# Nanobody variants against a SPOR domain-containing protein

The target is a SPOR domain-containing protein from Bacillales.

Target sequence: MNAYTVMIETTPNKASAKKRFELLKSRHIHSRIATLHLDNQTYYSVQAGPFTQRKEALTQLDAIKKLGIRHAFITRNAQ

Starting nanobody, numbered sequentially along the chain: QVQLVESGGGLVRPGGSLRLSCAASGSSIDFLLMGWYRQAPGKQRELVARIFYAGYIVYADSVKGRFTISRDNAKNAVYLQMNSLKPEDTAVYYCNALDVAPGIVTYWGQGTQVTVSS

The two are predicted to dock like this:
Amino acid sequence: MNAYTVMIETTPNKASAKKRFELLKSRHIHSRIATLHLDNQTYYSVQAGPFTQRKEALTQLDAIKKLGIRHAFITRNAQ
Amino acid sequence: QVQLVESGGGLVRPGGSLRLSCAASGSSIDFLLMGWYRQAPGKQRELVARIFYAGYIVYADSVKGRFTISRDNAKNAVYLQMNSLKPEDTAVYYCNALDVAPGIVTYWGQGTQVTVSS
Repeated sequence: MNAYTVMIETTPNKASAKKRFELLKSRHIHSRIATLHLDNQTYYSVQAGPFTQRKEALTQLDAIKKLGIRHAFITRNAQ
Repeated sequence: QVQLVESGGGLVRPGGSLRLSCAASGSSIDFLLMGWYRQAPGKQRELVARIFYAGYIVYADSVKGRFTISRDNAKNAVYLQMNSLKPEDTAVYYCNALDVAPGIVTYWGQGTQVTVSS
């Protein structure tokens, strides 16, 4: 029911999202790109998770921030 | 629940400036995609500007170079500086917040009227 997602980047630029995804993959950090549609706008959201335990999400967040992605954060949403 | 309250609208002559403010409560704007929309009479609501988590900004083509979105996370507020205003900028301006994980949750303010006329 509850899940934790690490929000890494959200951008209308698909190439930027893909570049971020590939960086994370090269550092052995599992992520995905979610495609979001709102008001005829398309956004690409690079995310890690979902995680069922907050500790797992925090560990991943720390690793992502150490790559220089300082604005990354955890959100708690039902999935 | 996020609440958004706009202010700063008014009547202004063509070529003039206004600064809109949006005060957010209920959540930190650090975790939201903040933006401004507008709706003129008889038209659909349209995106004016969006500011993303890392500060990347998207503007509607019709306002580029004239409008600037900014935020002050310490005050939990978002702003729209509108310069070189034209009659076609006349609309109700709405503050908007998106919480995008895992599904989109959208929050709207009540709007503030901007009227540009001679």

All structures and binding outcomes here are computed predictions, not measurements.

## 1. V100L

Q: Val100, in the binder's CDR3 loop, packs against target Leu36. What does the mutation V100L do?

A: Predicted affinity stays about the same. Leu100 also meets Leu36, suggesting that either aliphatic side chain suits this spot. The starting design remains the template, the best design so far.

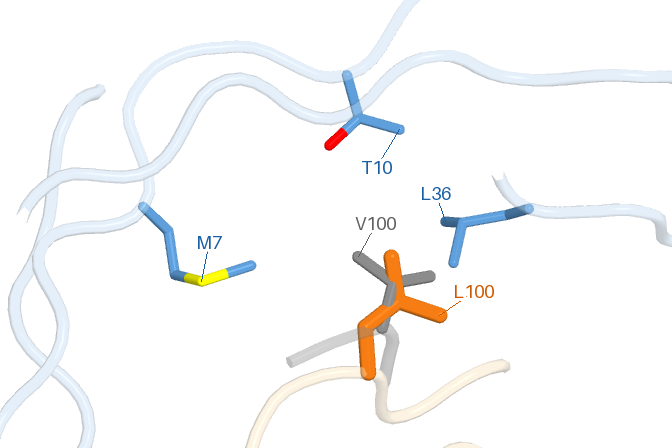
V100L near target Met7, Thr10 and Leu36, with the old side chain gray, the new one orange and target residues blue. Throughout, dashed lines are the polar contacts of just the one model drawn; the text follows the consensus of the predictions, so the two can differ.

## 2. F31D

Q: Binder Phe31, in CDR1, rests on target Phe73. What happens with F31D?

A: The modelled interaction gets weaker, and the mutation is dropped. No reliable pose emerges, so the new contacts are unknown. A short, negatively charged side chain is probably a poor partner for a nonpolar ring.

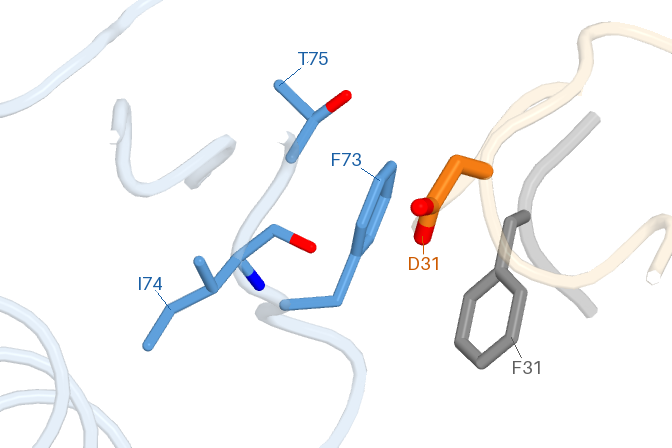
F31D beside target Phe73, Ile74 and Thr75.

## 3. F31V

Q: How does F31V fare in place of the binder's Phe31 ring against target Phe73?

A: By the score, it is on a par with the template, which stays. Val31 still touches Phe73, so nonpolar contact seems sufficient without an aromatic ring.

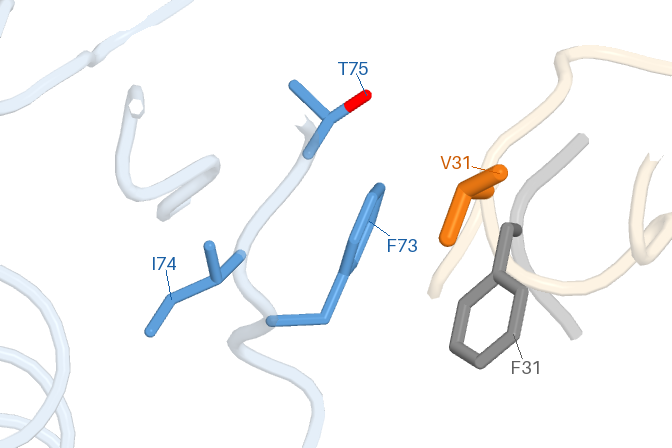
F31V beside target Phe73, Ile74 and Thr75.

## 4. Y53H

Q: Binder Tyr53, in CDR2, lies against target Thr10 and Phe73. What is the effect of Y53H?

A: Predicted affinity increases, and this variant becomes the template. His53 keeps the Phe73 contact but leaves Thr10. The smaller polar ring may fit more comfortably, though the contacts alone do not explain the gain.

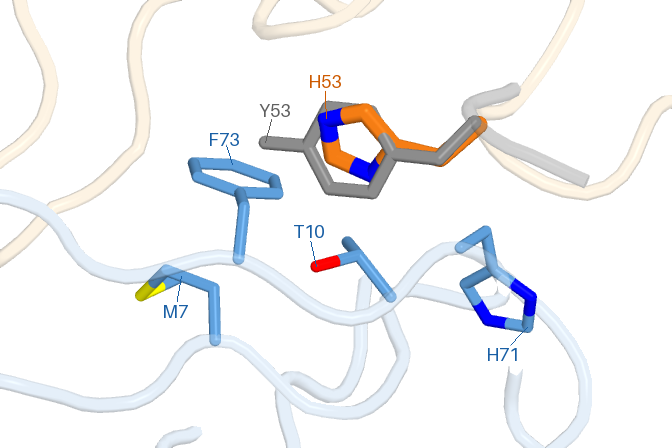
Y53H among target Met7, Thr10, His71 and Phe73.

## 5. H53L

Q: Binder His53 now sits against target Phe73. What follows from H53L?

A: This mutation is expected to reduce affinity, so histidine stays. Leu53 gives up Phe73 for target His71, which it touches and hydrogen-bonds through the backbone. Elsewhere, binder Thr106 gains contact with target Leu38, while binder Arg50 loses target Tyr43. The new contacts apparently fail to make up for those lost.

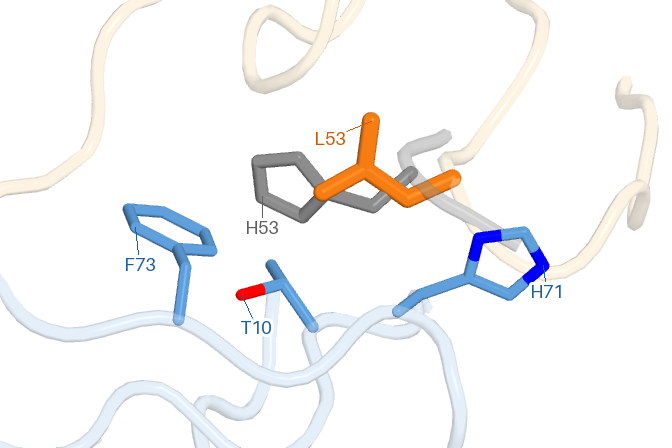
H53L near target Thr10, His71 and Phe73.

## 6. F52L

Q: Binder Phe52, in CDR2, nestles against target Thr10, Thr11, Pro12 and Tyr43. What does F52L do?

A: The variant is far less likely to bind, by the model, and is set aside. It has no dependable pose. Leucine is hydrophobic too, but probably cannot cover this patch as a broad, flat ring does.

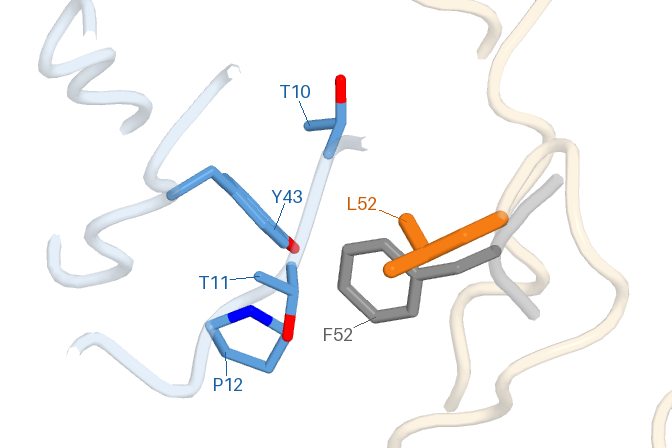
F52L with target Thr10, Thr11, Pro12 and Tyr43.

## 7. F52W and A101R

Q: Binder Phe52 covers target Thr10, Thr11, Pro12 and Tyr43, while Ala101, in CDR3, touches target Met7 and Thr75. How do F52W and A101R fare together?

A: Predicted affinity decreases sharply, and neither is kept. The model cannot place the binder with confidence. Both side chains are larger and could crowd the interface, but either one might be responsible.

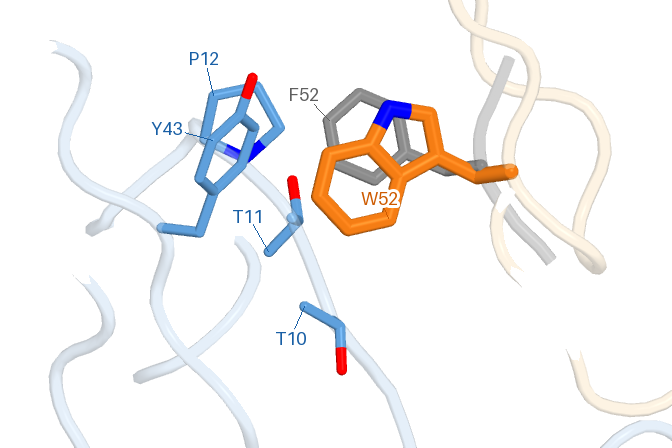
F52W with target Thr10, Thr11, Pro12 and Tyr43.

## 8. F31R

Q: Binder Phe31 leans on target Phe73. What comes of F31R?

A: The modelled interaction is about as strong as before, and Phe31 stays. Arg31 lies against Phe73 and hydrogen-bonds to target Thr75. Unlike aspartate, arginine has a long hydrocarbon stem and a positive tip, both of which can suit an aromatic neighbor.

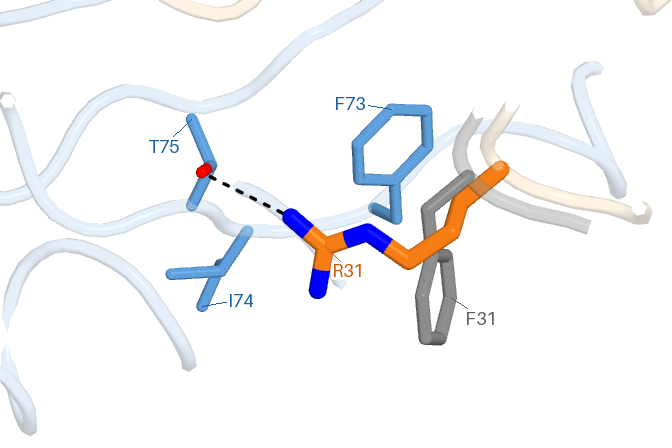
F31R beside target Phe73, Ile74 and Thr75.

## 9. I104V

Q: Binder Ile104, in CDR3, contacts target Leu36. What happens with I104V?

A: The mutation is expected to enhance affinity and joins Y53H in the template. Val104 reaches both Leu36 and Leu38 of the target. Meanwhile, binder Tyr37 stops packing against target Asp39, and binder Leu98 leaves Leu38. The shorter side chain may let the loop settle better against the two leucines.

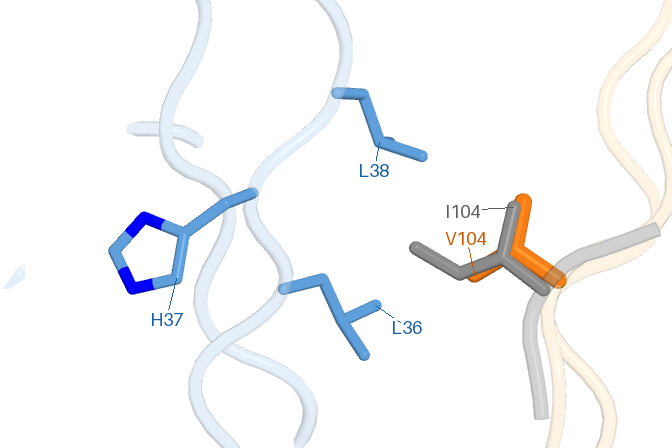
I104V near target Leu36, His37 and Leu38.

## 10. L33F and H53F

Q: Binder Leu33, in CDR1, touches target Thr10 and Tyr43, and His53 now meets target His71 and Phe73. What do L33F and H53F do together?

A: This variant is far inferior by the score and is discarded. Its pose is too uncertain to give contacts. Extra bulk at 33 or loss of the polar ring at 53 could be the cause, and the pair cannot tell us which.

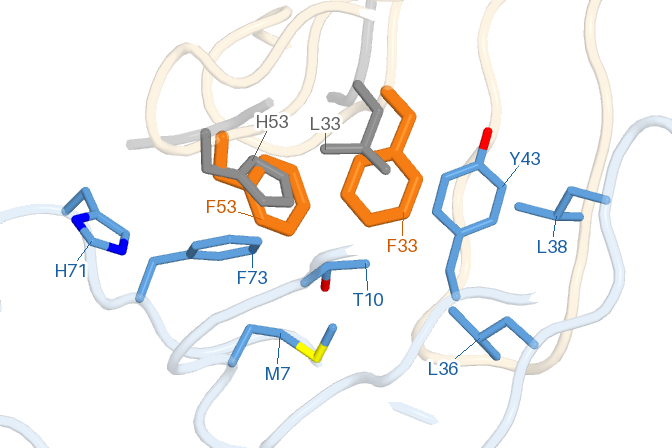
L33F and H53F amid target residues including Thr10, Tyr43, His71 and Phe73.

## 11. F52L

Q: With Val104 in the template, binder Phe52 still contacts target Thr10, Thr11, Pro12 and Tyr43. How does F52L fare here?

A: The modelled interaction gets much weaker, so Phe52 stays. Once more, no trustworthy pose is found. The same loss on two templates supports the idea that this patch needs the ring's shape.

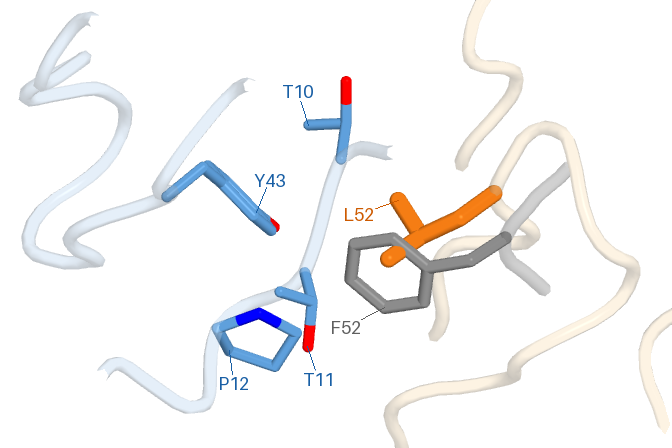
F52L against target Thr10, Thr11, Pro12 and Tyr43.

## 12. V105T

Q: Binder Val105, in CDR3, has no consistent contact with the target. What is the effect of V105T?

A: Predicted affinity is essentially unchanged, as is the template. Thr105 also makes no lasting contact, which probably explains why exchanging a methyl for a hydroxyl matters little.

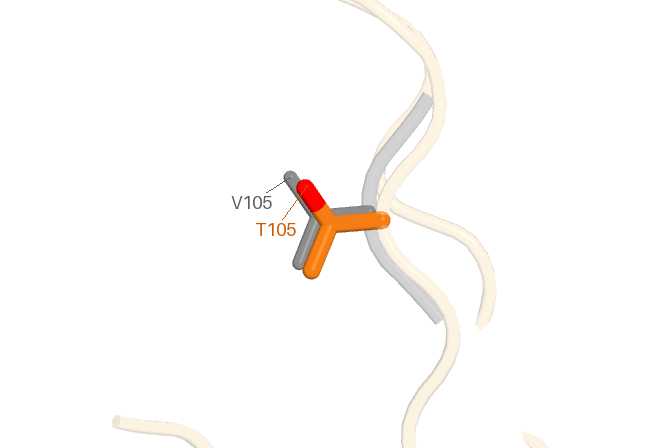
V105T, with no target residue close enough to draw.

## 13. A54S and V58I

Q: In the binder's CDR2, Ala54 touches target His71 and Val58 only grazes target Pro12. What follows from A54S with V58I?

A: The variant is superior by the score, and both mutations enter the template. Ser54 keeps the His71 contact, while Ile58 brushes Pro12 and now target Tyr43. A hydroxyl may suit the polar histidine, or the longer isoleucine may fill a gap. These small contact changes do not settle the cause, and neither mutation is tested alone.

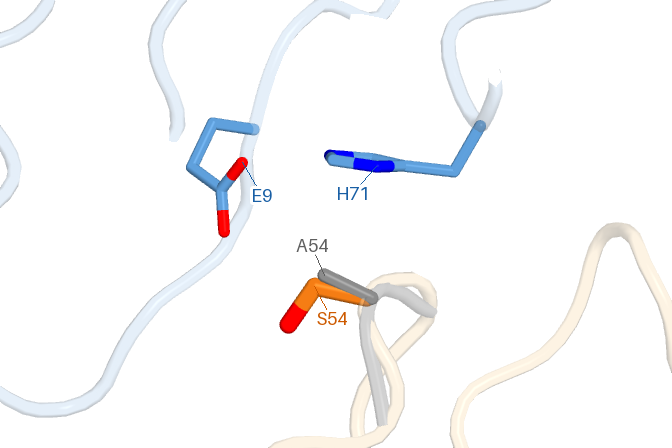
A54S near target Glu9 and His71.

## 14. P102G

Q: Binder Pro102, in CDR3, rests against target Asn77. What does P102G do?

A: The variant is about as likely to bind, by the model, and proline stays. Gly102 hardly reaches Asn77, suggesting that neither this contact nor proline's rigidity contributes much.

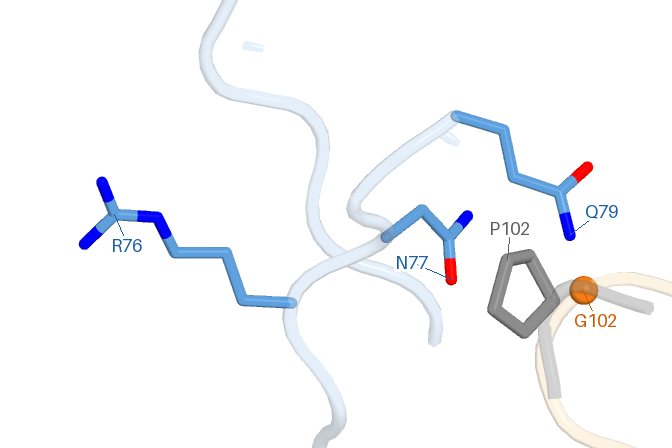
P102G near target Arg76, Asn77 and Gln79.

## 15. F31R and A101S

Q: Binder Phe31 contacts target Phe73, and Ala101 contacts target Met7 and Thr75. How do F31R and A101S fare together?

A: The pair is expected to leave affinity about level and is not adopted. Arg31 keeps Phe73 and hydrogen-bonds to the backbone of target Ile74. Ser101 touches and hydrogen-bonds to Thr75 but loses Met7. The new bonds may do little more than replace bonds to water.

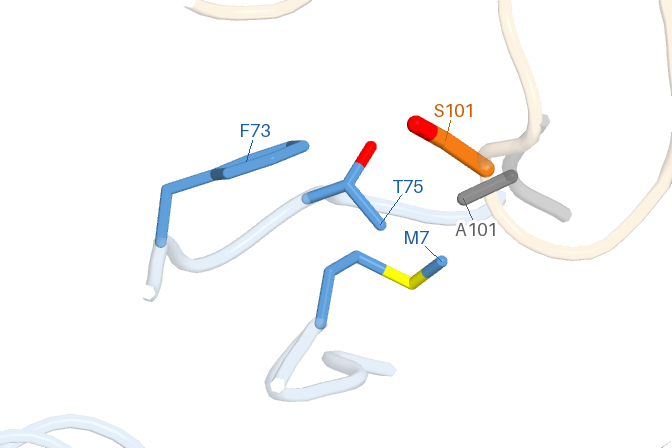
A101S near target Met7, Phe73 and Thr75.

## 16. A101S

Q: Binder Ala101 sits against target Met7 and Thr75. What does A101S do alone?

A: The score rates it roughly equal to the template, so alanine stays. Ser101 touches only Thr75, this time without a hydrogen bond. Either small side chain seems to fit, and the Met7 contact appears dispensable.

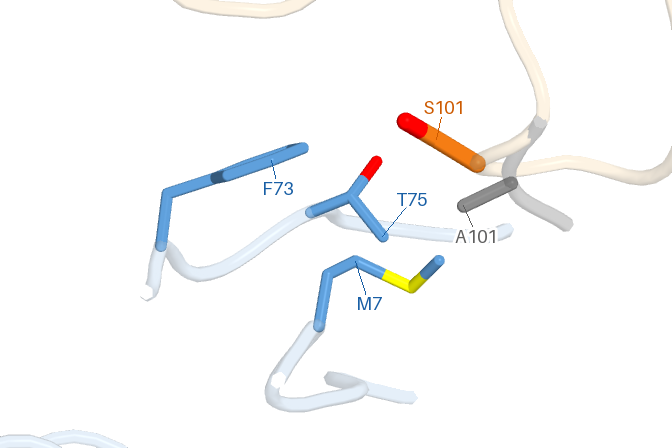
A101S beside target Met7, Phe73 and Thr75.

## 17. F31R

Q: Binder Phe31 still packs against target Phe73. What does F31R alone do on the current template?

A: Predicted affinity holds about steady, and the template is retained. Arg31 contacts Phe73 and hydrogen-bonds to the backbone of target Ile74. Keeping Phe73 covered seems to matter more than adding a bond nearby.

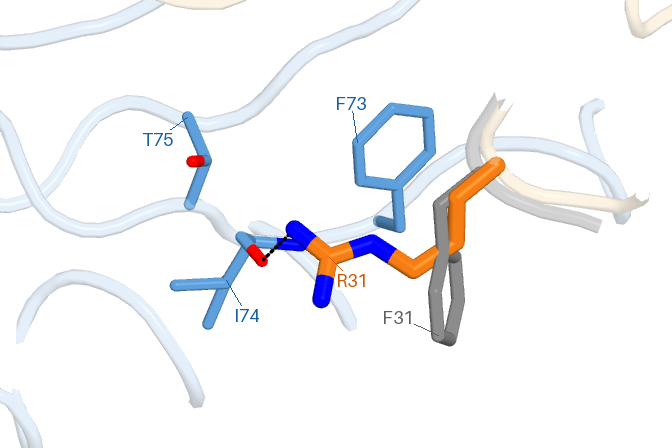
F31R beside target Phe73, Ile74 and Thr75.

## 18. V105T

Q: Binder Val105 still lacks a stable target contact. What happens with V105T now that Ser54 and Ile58 are present?

A: The modelled interaction shows no clear change, and valine stays. Thr105 forms no steady contact either, consistent with a position outside the binding surface.

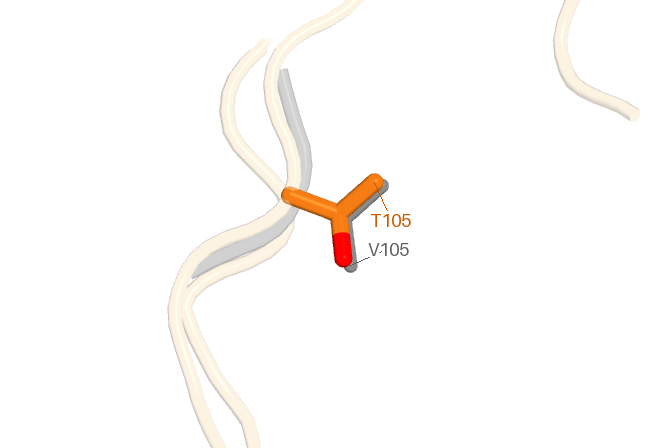
V105T, with no target residue near enough to show.

## The best design

The best design carries Y53H, A54S, V58I and I104V. It is far superior to the start by the score, and its interface is predicted with confidence.

Final sequence: QVQLVESGGGLVRPGGSLRLSCAASGSSIDFLLMGWYRQAPGKQRELVARIFHSGYIIYADSVKGRFTISRDNAKNAVYLQMNSLKPEDTAVYYCNALDVAPGVVTYWGQGTQVTVSS

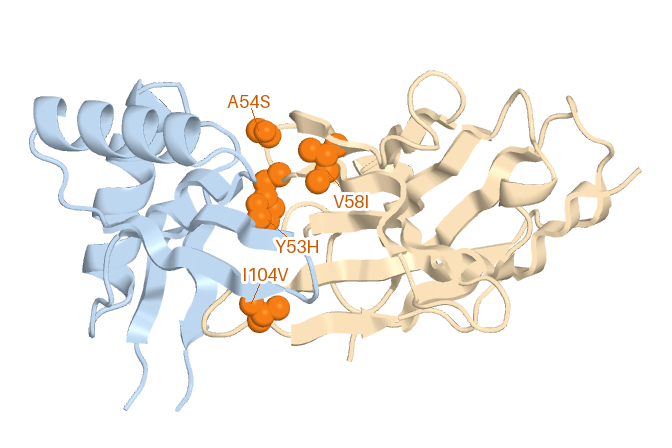
The whole final complex, with the target pale blue, the binder pale orange and side chains that differ from the start as orange spheres.

## What this target wants from a binder

The predictions favor phenylalanine at binder position 52, covering target Thr10, Thr11, Pro12 and Tyr43. Binder Leu33, Arg50 and Leu98 also surround Tyr43, and Tyr56 meets Pro12, though their individual contributions are untested.

Against target His71 and Phe73, the model prefers histidine at binder position 53 to tyrosine or leucine. Ser54 and Ile58 are favored as a pair. Binder position 31 needs a side chain that can lie against Phe73, and phenylalanine, valine and arginine all serve.

Target Leu36 and Leu38 suit aliphatic partners: valine or leucine at binder position 100, and valine over isoleucine at 104. Binder position 101 accepts alanine or serine beside target Thr75, while 102 and 105 tolerate the mutations tried.

The predictions argue against aspartate at 31, leucine at 52 or 53, and the combinations F52W with A101R and L33F with H53F. They favor well-fitted packing, with no clear reward for extra hydrogen bonds around target Ile74 and Thr75.